The target was a DUF86-containing protein from Desulfofervidus auxilii. Its site was a largely helical surface mixing charged side chains with hydrophobic patches, and the binder was a nanobody.

Target: MILKERIIKERVKELKEVIENLKEISQLSQDEFVSSYKHYWLAERGLQLAAEILFDIGNHILAGYYKISAKDYEDILDKLKEMKVISPNLRNRLLGLGGFRNILVHEYLIIDRNKIYDELKTGLIDFEDFIKETISWLKKVK

Starting nanobody: QVQLVETGGGLVQPGGSLRLSCTASGFTFSDFNMTWYRQAPGKQRELVAVIYPDAISINYTDSVRGRFTISRDNTKNMVYLQMNSLKPEDTAVYYCNVRRHPSWGQGTQVTVSS

A model of the two together, with the target as the first chain:
């Protein structure tokens, strides 16, 4: 696989759009959020998409530029840190995202709505910082 | 099988202090962000504090900032919450949790009452 800058930029645009939609939902109070299936189902799906796009970008960088195969989602984060694509601080903030995505895909009907809400309130910055560090990395390798 | 056991709750007067402890097992503790949540009667569980694996990066909800201190000991798989200047609105069941993980412990009751 060869690194294609345009693919990364397209994925980043998609991720930004998902984050903006999730930010809209995050404006609800916690009580409003947990009581409306329209909102928590959209948030669950949006967070799933955000995680998948993040890992898709990460895997494309590892396979396409560094020729590295990651073993699983968390290994993608470790390898991105090792190759200095993302900072150690950001990698630490993203820990558990792979497991979280798997829960959203396989166990979405039993997931805790309060944890979804907390991710909307405190976790979206992690995705934004991933975008920033990915763009910064892309500029360096040009 | 993630296991989380909270202890240290109790009855305390307004202005008092308590120290909560959480013993964690069943996962690589030092790799995960740990959190304290609380649930007051009739309310949703709400986030109180987050501590990152480096034990230095920390976030608090506004209502406890300056009064509560979260800490962790990665060698003992322990998370702590030091609660000072307690108020009646801090009355809740307190839970520690692994961020982005669905497991919950039994929690520990904190009651702030005169």
């Amino acid at each position: 696989m060869i690194l294609k800058e345009r693919i990364i930029k397209e994925r980043v645009k998609e991720l930004k759009e998902v984050i903006e939609n999730l930010k809209e939902i995050s404006q609800l109070s916690q009580d409003e959020f947990v009581s409306s299936y329209k909102h928590y189902w959209l948030a669950e799906r949006g967070l799933q998409l955000a995680a998948e796009i993040l890992f898709d970008i990460g895997n494309h960088i590892l396979a396409g530029y560094y020729k590295i195969s990651a073993k699983d989602y968390e290994d993608i984060l470790d390898k991105l840190k090792e190759m200095k694509v993302i900072s150690p601080n950001l990698r630490n903030r993203l820990l558990g995202l792979g497991g979280f995505r798997n829960i959203l895909v396989h166990e979405y009907l039993i997931i805790d709505r309060n944890k979804i809400y907390d991710e909307l309130k405190t976790g979206l910055i992690d995705f934004e910082d991933f975008i920033k560090e990915t763009i910064s990395w892309l500029k360096k390798v040009k | 099988q993630v296991q989380l056991v909270e202890t240290g709750g109790g009855l305390v007067q307004p202005g008092g202090s308590l120290r909560l402890s959480c013993t964690a097992s069943g996962f690589t503790f030092s790799d995960f962000n740990m959190t304290w949540y609380r649930q007051a009667p009739g309310k949703q569980r709400e986030l109180v504090a987050v501590i990152y694996p480096d034990a230095i990066s920390i976030n608090y909800t506004d209502s406890v900032r300056g009064r509560f201190t979260i800490s962790r000991d990665n060698t003992k798989n322990m998370v702590y919450l030091q609660m000072n200047s307690l108020k009646p609105e801090d009355t809740a069941v307190y839970y520690c949790n692994v961020r982005r993980h669905p497991s919950w412990g039994q929690g520990t009751q904190v009651t702030v009452s005169s």

Numbering runs sequentially along each chain, without an antibody scheme, and residues are the binder's unless marked as the target's. All structures and outcomes here were predicted by computer, not measured.

## Variant 1

D31E, N97T and R99V came together. D31 had grazed target L95, N97 hydrogen-bonded to target K115, and R99 bonded to target T122 and D126. This binder was predicted to bind far more weakly than the start. It had no reliable placement, perhaps because valine cannot replace arginine's polar bonds.

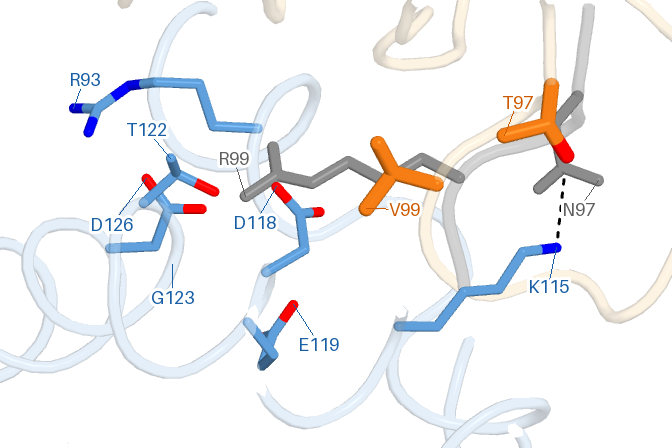
R99V and N97T near target K115, T122 and D126, with old side chains gray, new ones orange and target residues blue. These views use one predicted model apiece and draw its polar contacts as dashes; the discussion ignores those that don't recur across predictions.

## Variant 2

Next came D31N, F32N, I56T and P102G. D31 and F32 had brushed target L95, I56 had no stable partner, and P102 rested against target I103. Here the swaps lowered predicted binding. The pose became uncertain, and glycine may have loosened CDR3.

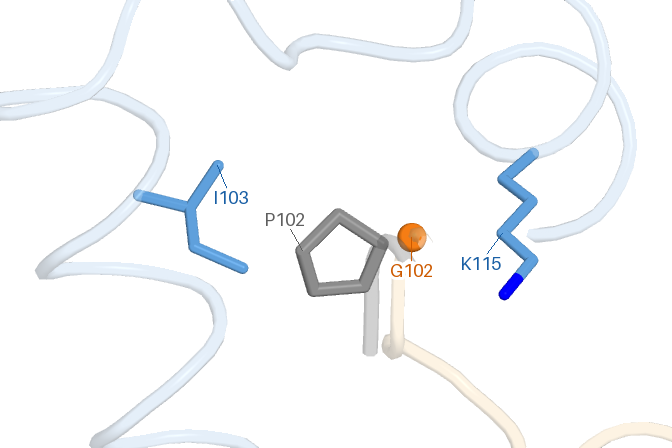
P102G near target I103 and K115.

## Variant 3

R100T replaced an arginine that salt-bridged target E119 and D126 and hydrogen-bonded to the target backbone at R93 and L95. The swap was likely detrimental to modelled binding. Threonine only skimmed target G96, G99 and I103, presumably lacking the reach and charge for those bonds.

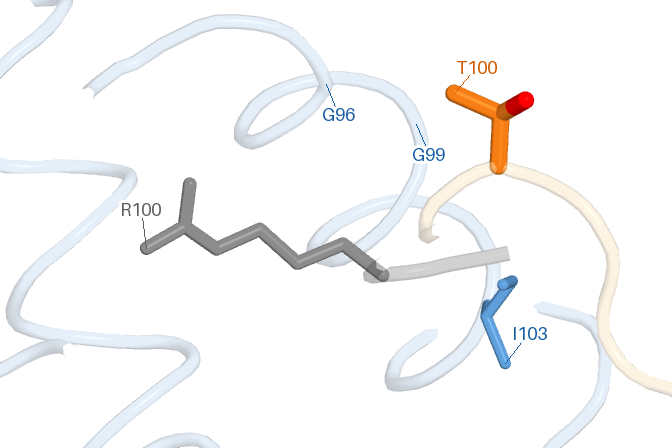
R100T near target G96, G99 and I103, with the old binder overlaid on the new pose.

## Variant 4

N33L removed a CDR1 hydrogen bond to the backbone of target N92. This binder was predicted to bind more strongly and became the running best. Leucine lay against target R93, whose aliphatic stem can suit a greasy neighbour. Elsewhere, Q44 gained a hydrogen bond to target N114, while R99 lost its bond to target T122.

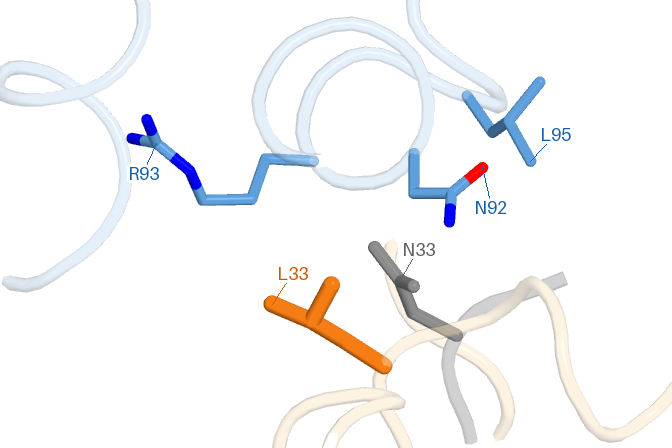
N33L near target N92, R93 and L95.

## Variant 5

F32R replaced a ring resting on target L95. Here the swap raised predicted binding and was carried forward. Arginine kept that contact and R99 regained its bond to target T122, so the benefit may have been indirect.

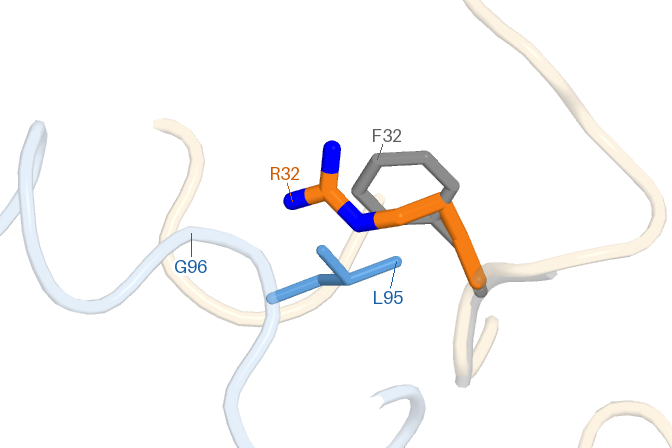
F32R near target L95 and G96.

## Variant 6

D31S, Y52W and R100L altered a salt bridge to target R91, a contact with target R93, and the arginine bridging target E119 and D126. The set was likely very detrimental to modelled binding. No dependable pose emerged. Leucine cannot pair with acids, a plausible cause given variant 3.

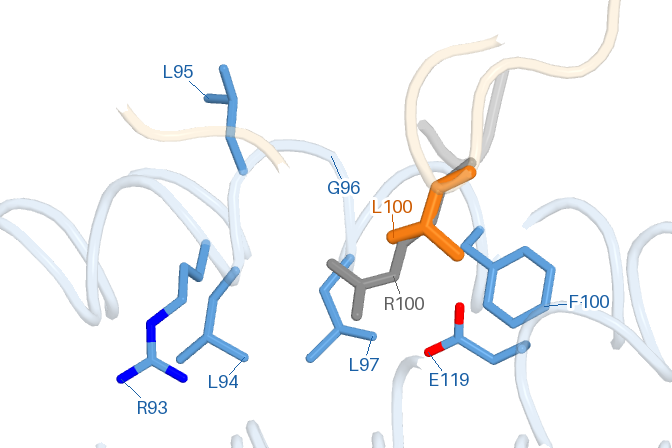
R100L near target R93, L95, F100 and E119.

## Variant 7

L33Y, Y52E, P53L and R99N were combined. L33 and Y52 had leaned on target R93, P53 grazed target N92, and R99 held target T122 and D126. This binder was predicted to bind far more weakly than the running best. Its placement was unresolved, with the lost charge at 99 one suspect among several.

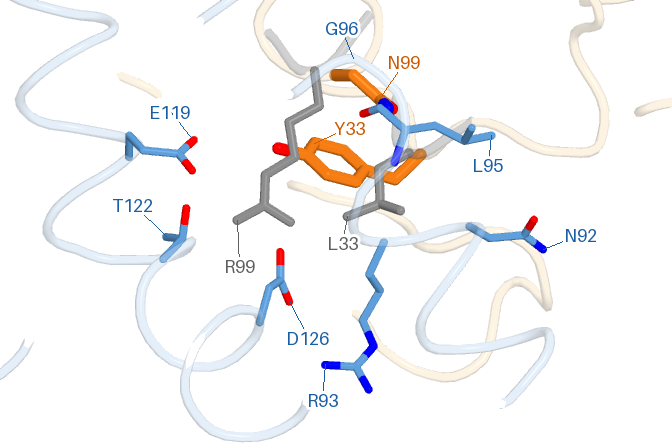
R99N and L33Y near target N92, R93, T122 and D126, with the variant overlaid on the earlier pose.

## Variant 8

S57D changed a CDR2 serine with no lasting target contact. Here the swap kept predicted binding steady and was not retained. Aspartate found no partner either, which probably explains the indifference.

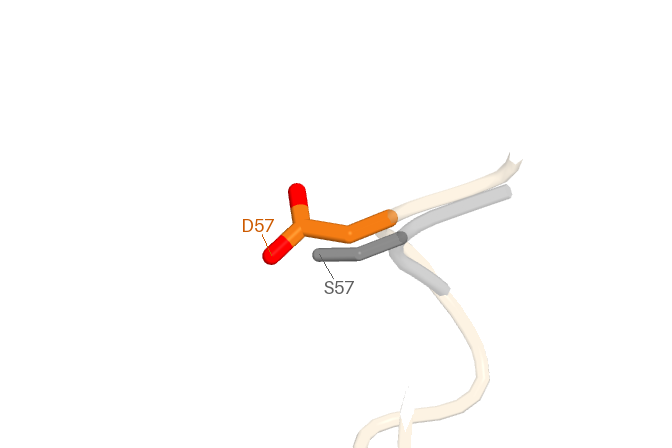
S57D, with no target residue close enough to draw.

## Variant 9

D31K, L33I, P102H and S103A changed residues touching target R91, R93, I103 and, faintly, K115, respectively. The set was likely detrimental to modelled binding. Isoleucine kept its contact, histidine met target I110 instead, and alanine had no steady partner. Lysine formed no salt bridge, and R99 lost its bridge to target D126. Those missing charge pairs may explain the decline.

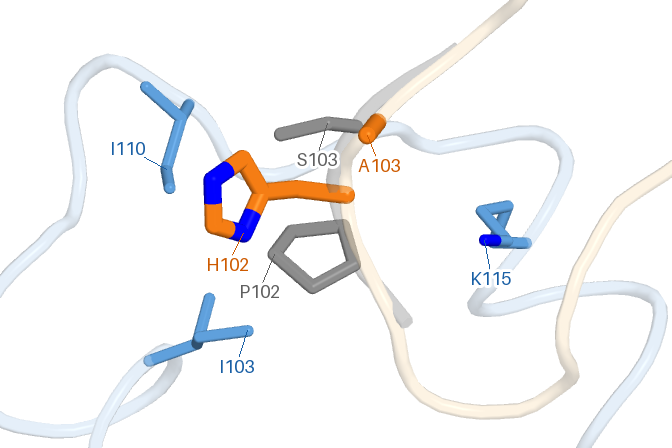
P102H and S103A near target I103, I110 and K115.

## Variant 10

D31R, P53S and S57D came together. D31 had paired with target R91, P53 brushed target N92, and S57 was free. This binder was predicted to bind about as strongly as the running best, which stayed. R31 bridged to target E74 and D78 but sat near the like-charged target R91, and D57 hydrogen-bonded to target N89. R32 and L33 lost their packing, so gains and losses may have cancelled.

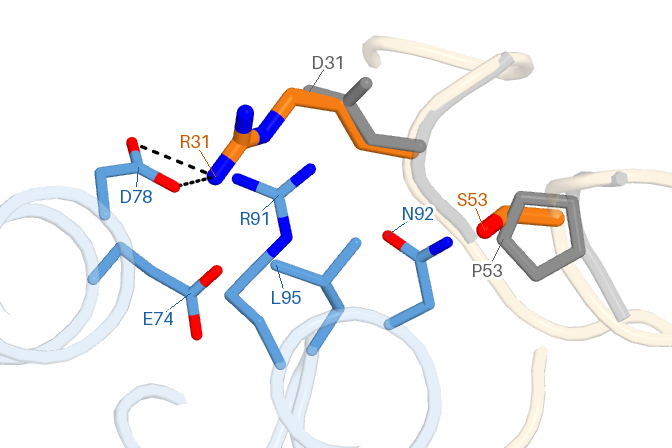
D31R and P53S near target E74, D78, R91 and N92, with the old binder overlaid on the new pose.

## Variant 11

D31N, R100W and H101Q were combined. D31 had bridged to target R91, R100 to target E119 and D126, and H101's backbone bonded to target K115. Here the swaps sharply lowered predicted binding. Q101 kept the backbone bond, and tryptophan lay broadly across target L94, L97, F100 and F127. However, the salt bridges at 31 and 100 vanished, as did Y37's hydrogen bond to target D118. Extra bulk apparently could not replace polar pairing.

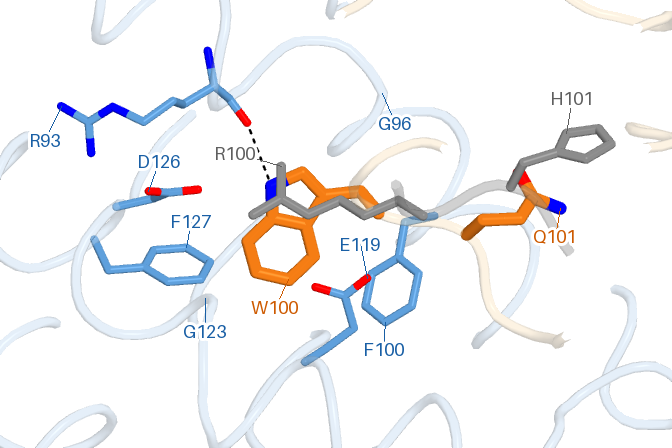
R100W and H101Q near target R93, F100, E119, D126 and F127.

## Variant 12

R32L, L33F, Y52F and R99Y came next. R32 had rested on target L95, L33 and Y52 on target R93, and R99 bonded to target T122 and D126. The set was likely very detrimental to modelled binding. No trustworthy pose resulted, possibly because both arginines were gone.

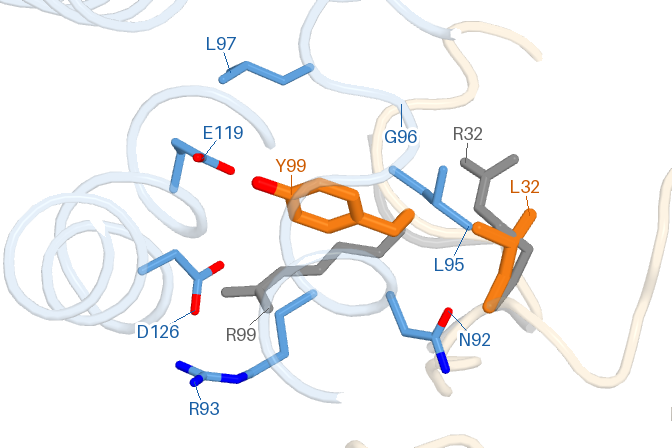
R99Y and R32L near target L95, E119 and D126, with the variant overlaid on the earlier pose.

## Variant 13

R32Q alone changed the arginine lying against target L95. This binder was predicted to bind far more weakly than the running best. Its pose was uncertain. One packing contact hardly explains so large a drop, though glutamine is smaller than both arginine and the original phenylalanine.

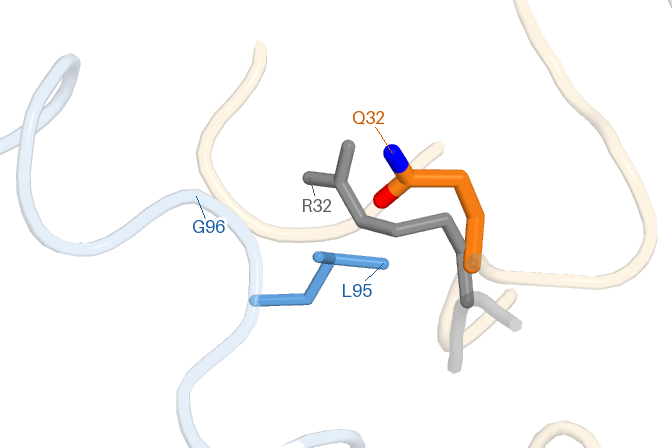
R32Q near target L95 and G96.

## Variant 14

R99N isolated the arginine that hydrogen-bonded to target T122 and salt-bridged target D126. Here the swap greatly lowered predicted binding. The binder could not be placed reliably. Asparagine is polar but short and neutral, suggesting that reach and charge mattered, consistent with the variants carrying valine or tyrosine here.

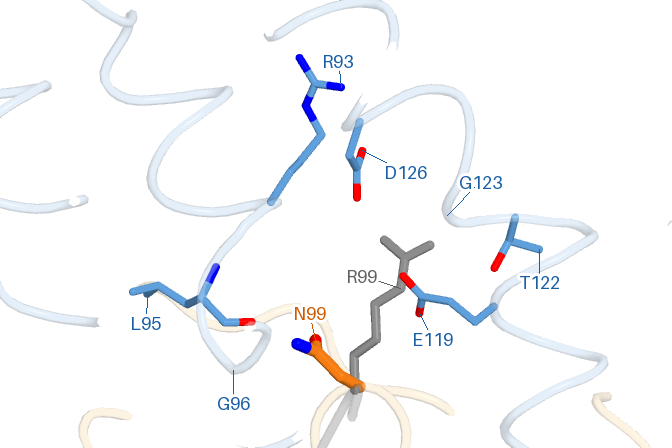
R99N near target E119, T122 and D126, with the variant overlaid on the earlier pose.

## Variant 15

D31E lengthened the acid paired with target R91. The swap was likely neutral for modelled binding and was not kept. Glutamate made the same salt bridge, so either length seemed acceptable.

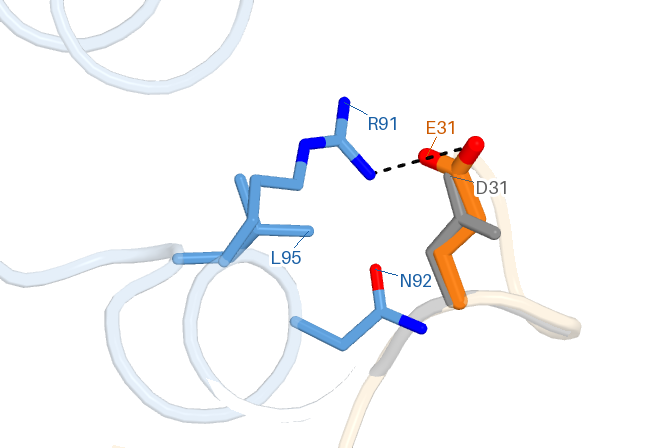
D31E near target R91, N92 and L95.

## Variant 16

Y52H, P53S, S57D and I58K reworked CDR2. Y52 had leaned on target R93 and P53 grazed target N92, while S57 and I58 had no steady partners. This binder was predicted to bind more strongly and became the running best. Histidine kept the contact, S53 hydrogen-bonded to target N92, D57 brushed target N89, and K58 stayed free. Serine's new bond may have helped, though no variant isolated it.

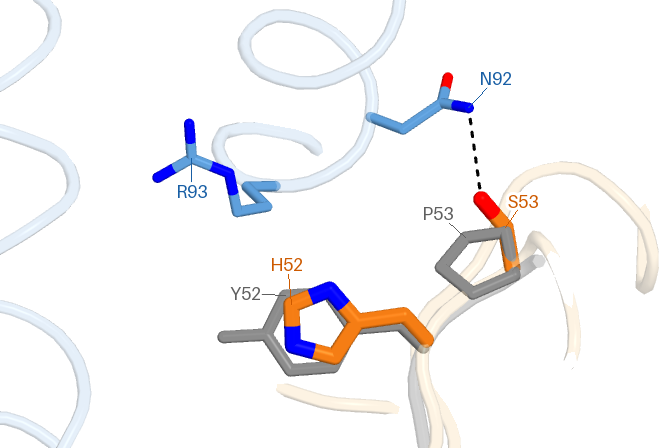
Y52H and P53S near target N92 and R93.

## Variant 17

D31R came with two reversions, L33N and H52Y. D31 had touched target R91 and L95, while L33 and H52 lay against target R93. Here the swaps raised predicted binding and were kept. R31 bridged to target D78 despite the nearby target R91, N33 again bonded to the backbone of target N92, and Y52 rested on target R93. D57 gained a bond to target N89 and P102 reached target I110, while R32 lost its packing. Since leucine had earlier beaten asparagine at 33, the preference there may depend on its neighbours.

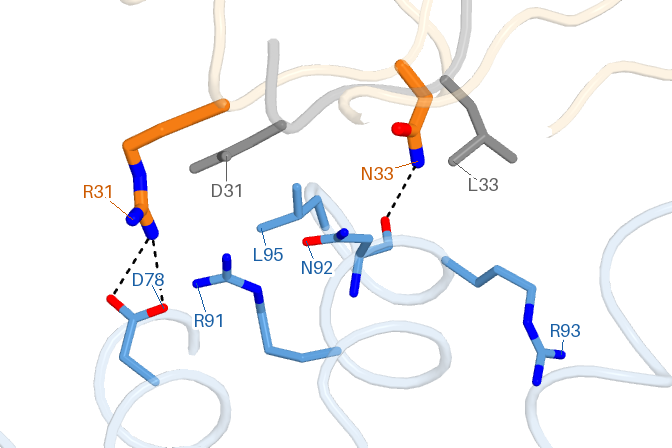
D31R and L33N near target D78, R91, N92 and R93.

## What the target wants

Variant 17 was the overall best, with far stronger predicted binding than the start and a confidently modelled interface. It carried D31R, F32R, P53S, S57D and I58K.

Final nanobody: QVQLVETGGGLVQPGGSLRLSCTASGFTFSRRNMTWYRQAPGKQRELVAVIYSDAIDKNYTDSVRGRFTISRDNTKNMVYLQMNSLKPEDTAVYYCNVRRHPSWGQGTQVTVSS

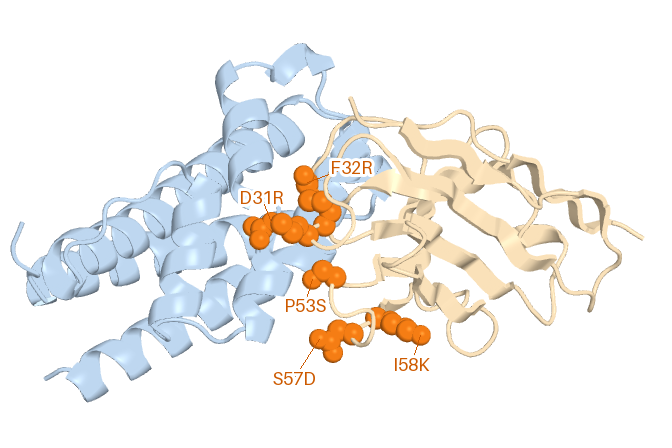
The final complex, with the target pale blue, the binder pale orange and side chains differing from the start as orange spheres.

The predictions favored long, positive side chains in CDR3: R99 for target T122 and D126, and R100 for target E119, D126 and the backbone at R93 and L95. Around them, N97 and the CDR3 backbone held target K115, and P102 covered target I103 and I110. The framework contributed too, with Y37 and L47 at target D118, R45 and W104 at target D112, and Q44 at target N114.

In CDR1, the predictions favored arginine at 32, for unclear reasons. Position 31 accepted an acid facing target R91 or, alongside other swaps, arginine facing target D78. Position 33 took leucine or asparagine depending on context. In CDR2, they favored a ring at 52 against target R93, with small polar residues at 53 and 57 near target N92 and N89, though these gained only in combination.

The changes to avoid were glutamine at 32 and neutral replacements for R99 or R100, even ones offering broad hydrophobic contact.